User: Which surface of this antibiotic biosynthesis monooxygenase from Devosia sp. does the nanobody cover?

Target: MRFINIWFKCRPGEAEQLLAIFRPMLPWIRARDGVLYFEPSLRDAEPDTVLVSECFASDAAHAAMWATPEFRRVGDALDRLVISRRVDVHHADTVLTDMRGDDPPDAGTGRLPPQTPADPP

Starting nanobody: QVQLVESGGGLVQPGGSLRLSCVASGFTVSSYSINWFRQAPGKEREFVAGVGSYEGTLYYADSVKGRFTVSRDDAKNTVYLQMNSLKPEDTGVYYCKRYDPVELEDLWGQGTQVTVSS

Here is the predicted structure of the unmutated complex.
């Protein structure tokens, strides 16, 4: 699995414009093969920063999404607003999801297809 | 090795023109989004103009529309910024940038100074 946290820094007042680029694309993004989650958010203490938390089944699944015309257009539009970014990349073999209470059965499952433990970053 | 090198900056009077060049090495410029940003002293970098990775779509900040033209020469592996009708508020260091979404990496040039003053 490939986990990515990206902190996008925008100019003051431009963070909502950056979110507006993602928002109409989220259903399409989340439907891509090997996308486990894709979650943009505002940061309460850093109003000019958008955090995007992403999880892909593999490095190949991440690269395949970025190769699409649809997501290349998203990237082109984002790059106009982003003045800096921080990227943290993690690799793991599995995701453990713990559900508490009466949550829907598919909420936060995060389950991945089986994959080889030797898949390097 | 991959790099971007800007050139063509200088001192110019208001209403003048400059042409900036962004020469790419170690990668094909048409495979990426290449964007010009500028930074005035004490301010954040801001988008100016760029060429998208998908179909070479051209983008402009509202403040430069009709005055600036971005273009790409694939044979020279270069992106240009033609700046016309320059104003004092156009003063700053101009950078070109490439983002690699697979490697999750920004590549910035060193920048070229543009000064518009009478």
């Amino acid at each position: 699995m490939r986990f990515i946290n990206i902190w996008f820094k925008c100019r003051p007042g431009e963070a909502e414009q950056l979110l507006a680029i993602f928002r109409p694309m989220l259903p399409w993004i989340r439907a891509r093969d090997g996308v486990l989650y894709f979650e943009p958010s505002l940061r309460d203490a850093e109003p000019d920063t958008v955090l995007v938390s992403e999880c892909f089944a593999s490095d190949a699944a991440h690269a395949a999404m970025w190769a699409t015309p649809e997501f290349r257009r998203v990237g082109d539009a984002l790059d106009r607003l982003v003045i800096s970014r921080r990227v943290d990349v993690h690799h793991a073999d599995t995701v453990l999801t713990d559900m508490r209470g009466d949550d829907p059965p598919d909420a936060g499952t995060g389950r991945l297809p089986p994959q080889t433990p030797a898949d390097p970053p | 090795q991959v790099q971007l090198v800007e050139s063509g900056g200088g001192l110019v009077q208001p209403g003048g023109s400059l042409r900036l060049s962004c020469v790419a090495s170690g990668f094909t410029v048409s495979s990426y989004s290449i964007n010009w940003f500028r930074q005035a002293p004490g301010k954040e970098r801001e988008f100016v103009a760029g060429v998208g990775s998908y179909e070479g779509t051209l983008y402009y900040a509202d403040s430069v529309k009709g005055r600036f033209t971005v273009s790409r020469d694939d044979a020279k592996n270069t992106v240009y910024l033609q700046m016309n009708s320059l104003k004092p508020e156009d003063t700053g260091v101009y950078y070109c940038k490439r983002y690699d979404p697979v490697e999750l990496e920004d590549l910035w040039g060193q920048g070229t100074q543009v000064t518009v003053s009478s």

Expert: It covers the target's helical stretch from His62 to Arg80 and neighboring strand residues, including Ile4, Arg85 and Val87. Numbering is sequential along each chain. All structures and binding effects here are predicted, not measured.

User: What does Ser31→Asn do in the nanobody's CDR1?

Expert: It is computed to be neutral. Either side chain only grazes the target's Arg72, so the starting design remains the template, the best so far on which edits are made.

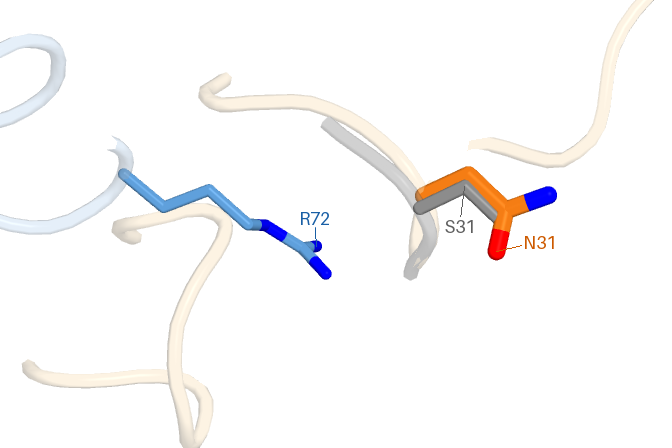
Ser31→Asn beside Arg72, with the old side chain gray, the new one orange and target residues blue. The close-ups each come from a single predicted structure, whose polar contacts are dashed; only those that persist from model to model count as bonds in the text.

User: And Ser31→Trp/Pro101→Ile?

Expert: The pair is computed to be strongly unfavorable. Pro101, in CDR3, rests against the target's Trp66 in the template, but the variant has no reliable pose, and neither edit can be singled out.

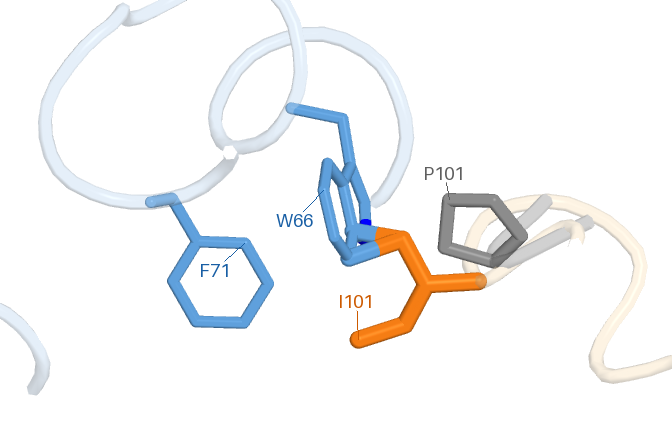
Pro101→Ile with the target's Trp66 and Phe71.

User: What about Thr28→Asn/Val102→Gly?

Expert: This is also computed to be very unfavorable. Thr28 in CDR1 has no steady contact, while Val102's backbone hydrogen-bonds to the target's Arg2. Glycine may loosen CDR3, though the variant's placement is too uncertain to tell.

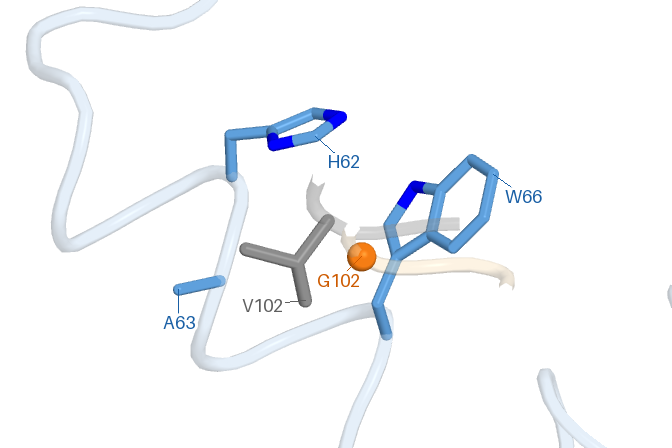
Val102→Gly near the target's His62, Ala63 and Trp66.

User: How does Tyr59→Glu fare in CDR2?

Expert: No real change is computed. Glutamate lies against the target's Arg80 as tyrosine does, and the opposite charge brings no evident benefit.

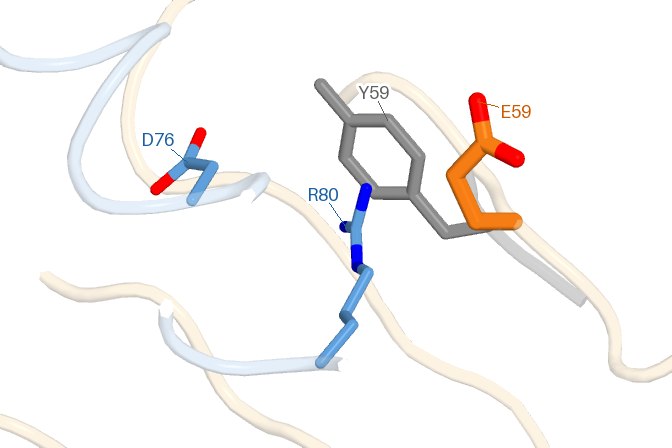
Tyr59→Glu with the target's Asp76 and Arg80.

User: And Pro101→Tyr alone?

Expert: That edit is computed to be unfavorable. Proline's packing on the target's Trp66 gives way to an uncertain pose, perhaps because a large ring fits poorly there.

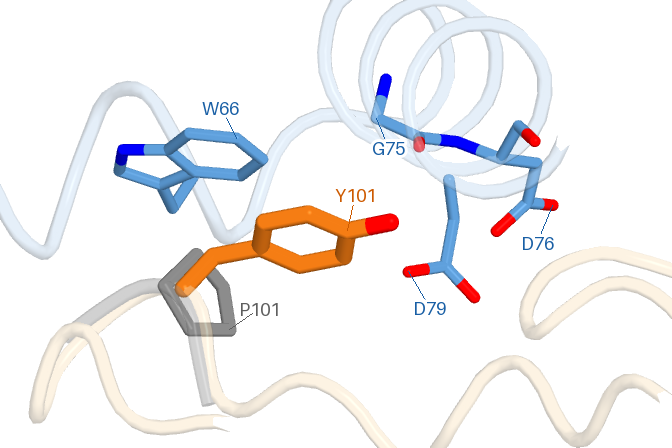
Pro101→Tyr near the target's Trp66, Gly75, Asp76 and Asp79.

User: What about Ser31→Thr/Pro101→Val?

Expert: Together they are computed to be markedly unfavorable. Their light touch on the target's Arg72 and packing on Trp66 cannot be followed, since no dependable pose emerges. Position 101 is the likelier cause, but this pair cannot establish that.

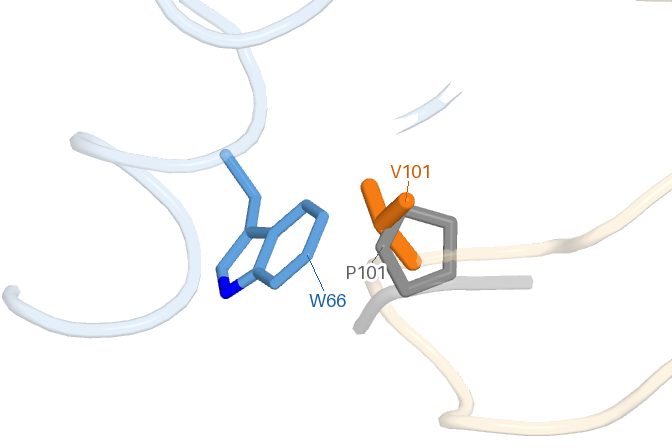
Pro101→Val beside the target's Trp66.

User: What happens with Tyr99→Gly/Leu104→Gly in CDR3?

Expert: The pair is computed to be favorable and becomes the template. Tyr99 packed on the target's Trp66 and Arg85, and Leu104 on Ile4, His62 and Val87. Now Gly99 only brushes Asp79, and Gly104 Arg85 and Val87. The nanobody also loses Asn35's hydrogen bond and Lys97's salt bridge to Asp79. These losses do not explain the gain; possibly the loop settles more easily.

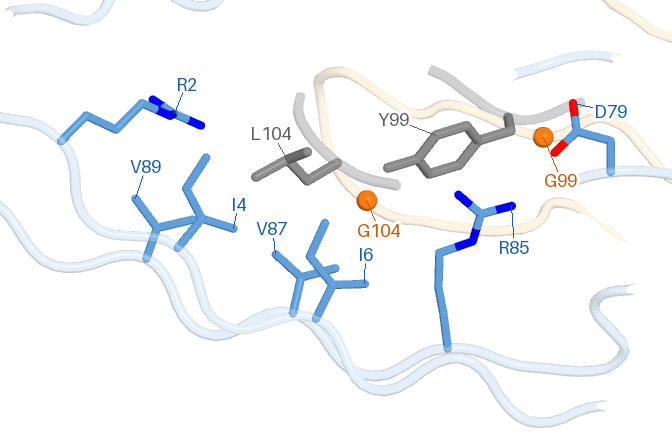
Tyr99→Gly/Leu104→Gly with the target's Ile4, Asp79, Arg85 and Val87.

User: And Ser33→Arg/Tyr54→Phe?

Expert: This design is computed to be highly unfavorable, with no trustworthy pose. In the template, CDR1's Ser33 sits against the target's Asp79, while CDR2's Tyr54 packs on Pro69 and Arg73 and bonds through its backbone to Asp76. Arginine might be too long despite its complementary charge.

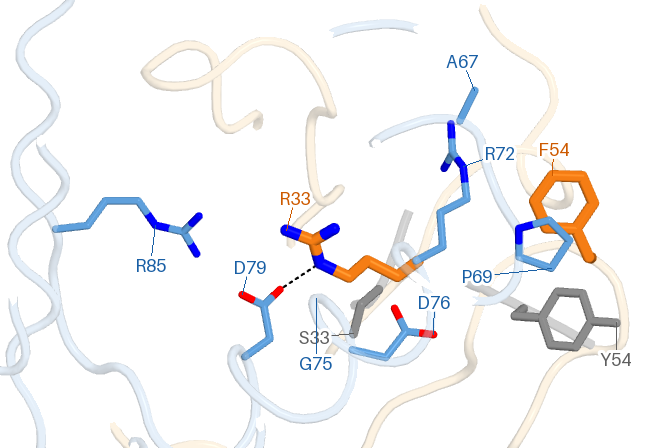
Ser33→Arg/Tyr54→Phe near the target's Pro69, Arg72, Asp76 and Asp79.

User: How about Ser33→Asn/Tyr59→Phe?

Expert: These too are computed to be strongly unfavorable. Asn33 touches the target's Asp76 as well as Asp79, and Phe59 keeps tyrosine's contact with Arg80. The nanobody's Lys97 trades its hydrogen bond to Asp79's backbone for a salt bridge. None of this clearly accounts for the drop.

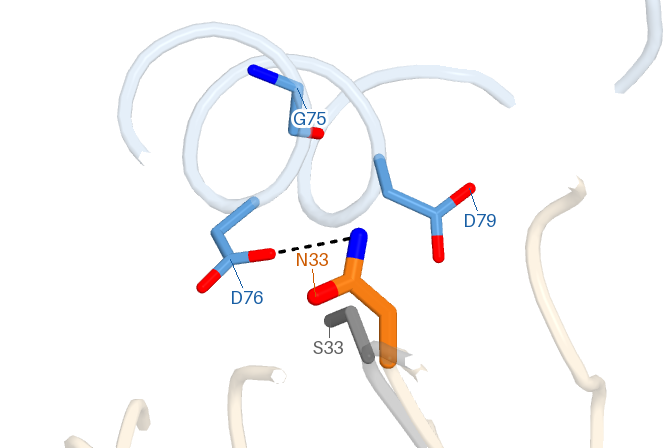
Ser33→Asn with the target's Gly75, Asp76 and Asp79.

User: What does Pro101→Glu/Val102→Ile do?

Expert: The combination is computed to be very unfavorable. Both original residues pack on the target's Trp66. Ile102 keeps that contact and adds His62, but Glu101 merely skims Trp66 and Arg85. Weaker packing may contribute, despite a new hydrogen bond from the nanobody's Ser33 to Asp79.

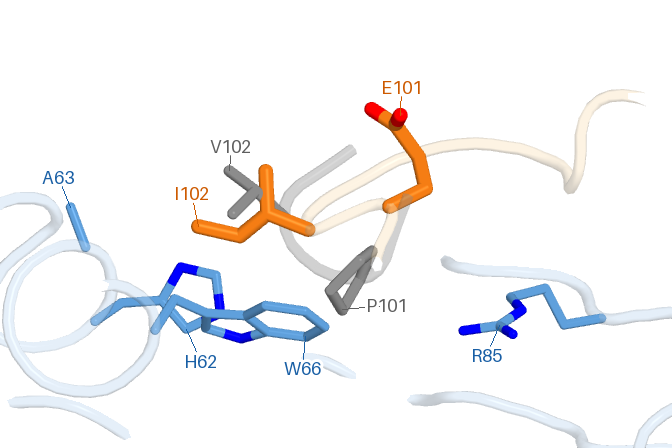
Pro101→Glu/Val102→Ile with the target's His62, Trp66 and Arg85.

User: And Tyr54→Gln/Val102→Asn?

Expert: They are computed to be unfavorable. Gln54 only grazes the target's Arg72, giving up tyrosine's contacts with Pro69, Arg73 and Asp76. Asn102 stays on Trp66, but neighboring Pro101 leaves it. Ser33 again bonds to Asp79, which apparently cannot offset the lost packing.

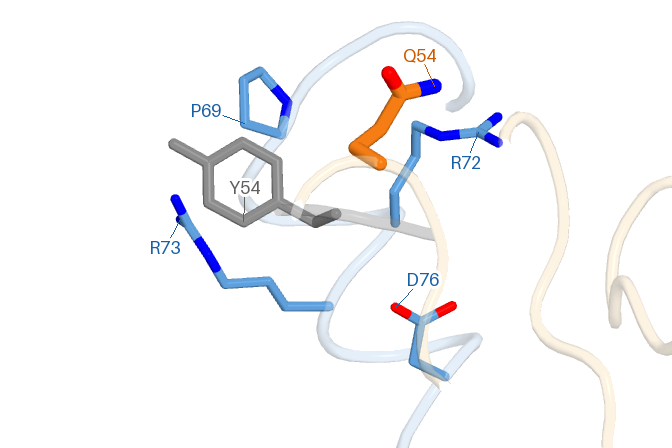
Tyr54→Gln near the target's Pro69, Arg72, Arg73 and Asp76.

User: What about Lys97→Ile, at the base of CDR3?

Expert: It is computed to be sharply unfavorable, leaving the pose unresolved. Although close to the target's positive Arg85, lysine hydrogen-bonds to the backbone of Asp79 and Val82. Isoleucine's side chain cannot, which probably removes an anchor.

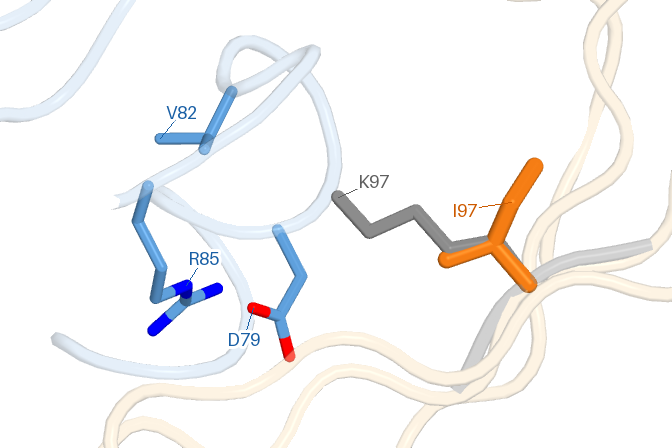
Lys97→Ile laid onto the template's pose, with the target's Asp79, Val82 and Arg85.

User: And Gly99→Gln?

Expert: This edit is computed to be strongly unfavorable. Glycine hardly touches the target's Asp79, and glutamine yields no reliable pose. The loop may now depend on glycine's flexibility; size alone is a doubtful explanation, since tyrosine held a pose here initially.

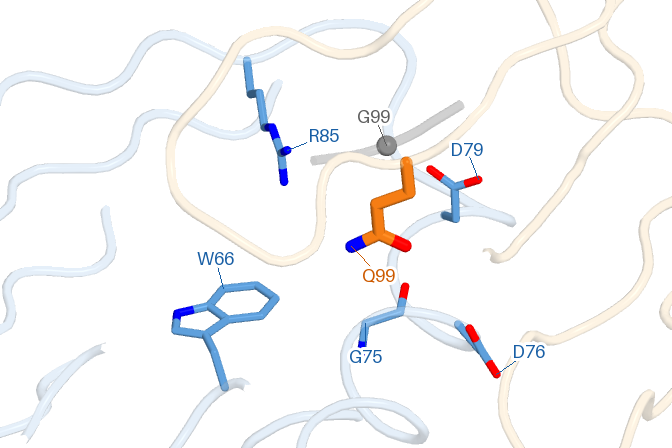
Gly99→Gln near the target's Trp66, Asp79 and Arg85.

User: How does Tyr59→Lys/Asp100→Gln fare?

Expert: The result is computed to be neutral. Lys59 still packs on the target's Arg80, and Gln100 brushes Trp66, Asp79 and Arg85 where aspartate had no steady contact. The nanobody gains Ser33's bond to Asp79 and loses Asp106's packing on Arg85. Position 59 seems indifferent to charge.

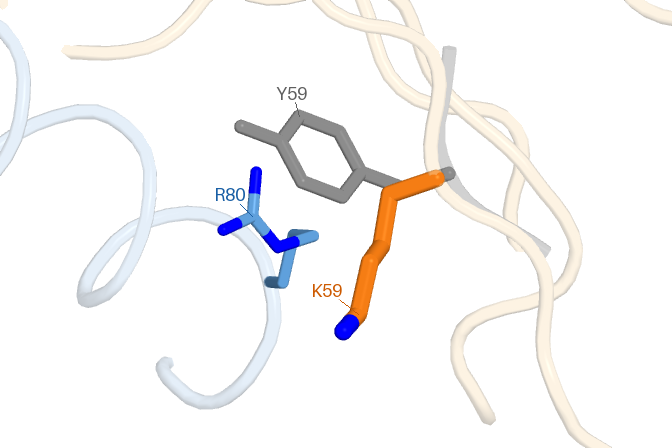
Tyr59→Lys beside the target's Arg80.

User: What about Gly52→Ser in CDR2?

Expert: It is computed to be favorable and joins the template. Serine packs on the target's Asp76, which glycine scarcely reaches, so it plausibly fills a small gap. Elsewhere the nanobody's Ser33 hydrogen-bonds to Asp79, Glu44 forms a salt bridge with Lys9 and Glu103 meets His62, while Asp106 stops packing on Arg85.

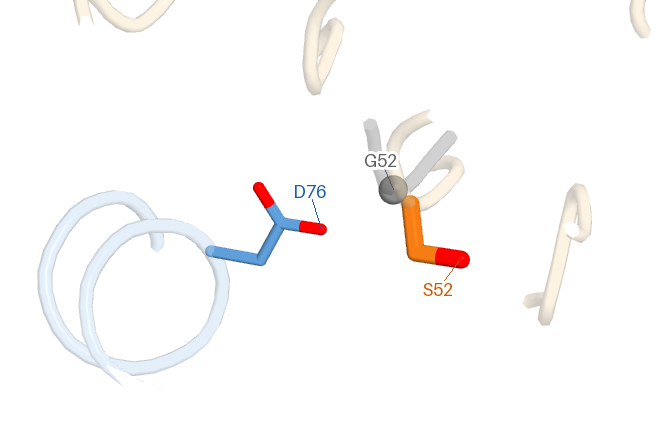
Gly52→Ser beside the target's Asp76.

User: And Tyr59→Phe/Pro101→Asn?

Expert: This pair is computed to be favorable and is kept. Phe59 stays on the target's Arg80. Where proline only packed on Trp66, Asn101 also reaches Phe71 and Arg72, hydrogen-bonds to Trp66's backbone, and bonds through its own backbone to Arg85. The nanobody's Val102 gains the target's Phe22, Phe71 and Val74, although the Glu44–Lys9 bridge and Glu103–His62 packing disappear. The contacts point toward Asn101, but neither edit is tested alone.

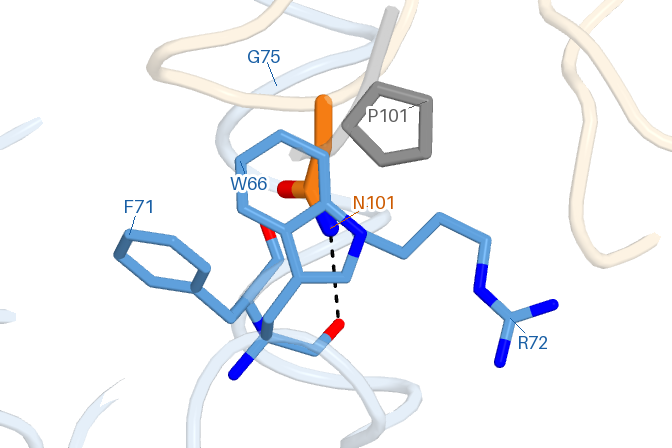
Pro101→Asn with the target's Trp66, Phe71, Arg72 and Gly75.

User: Which design is best overall?

Expert: The one carrying Gly52→Ser/Tyr59→Phe/Tyr99→Gly/Pro101→Asn/Leu104→Gly. It is computed to be far more favorable than the start, with a confidently predicted interface.

Final nanobody: QVQLVESGGGLVQPGGSLRLSCVASGFTVSSYSINWFRQAPGKEREFVAGVSSYEGTLFYADSVKGRFTVSRDDAKNTVYLQMNSLKPEDTGVYYCKRGDNVEGEDLWGQGTQVTVSS

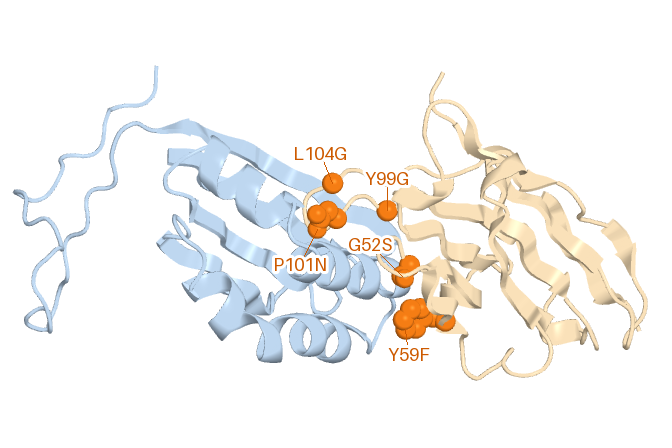
The final complex, with the target pale blue, the nanobody pale orange and side chains that differ from the start as orange spheres.

User: What does this target want from a binder?

Expert: The predictions favor a hydrogen-bond donor, Lys97, reaching the target's backbone at Asp79 and Val82, and small polar residues, Ser33, Ser52 and Ser53, around its Asp76 and Asp79. They favor an aromatic Tyr54 over the target's Pro69 and Arg73, with salt bridges from the binder's Glu46, Glu55 and Asp106 to Arg11, Arg73 and Arg85, respectively.

In CDR3, they favor glycines at 99 and 104, a compact polar Asn101 beside the target's Trp66, and a hydrophobic Val102 against its Phe22, Phe71, Val74 and Leu78. Binder position 59 tolerates varied side chains against Arg80.

They disfavor isoleucine at 97, glutamine at 99 and tyrosine at 101. Larger residues at 33, and isoleucine, valine or glutamate at 101, also look risky, though that evidence comes only from paired edits.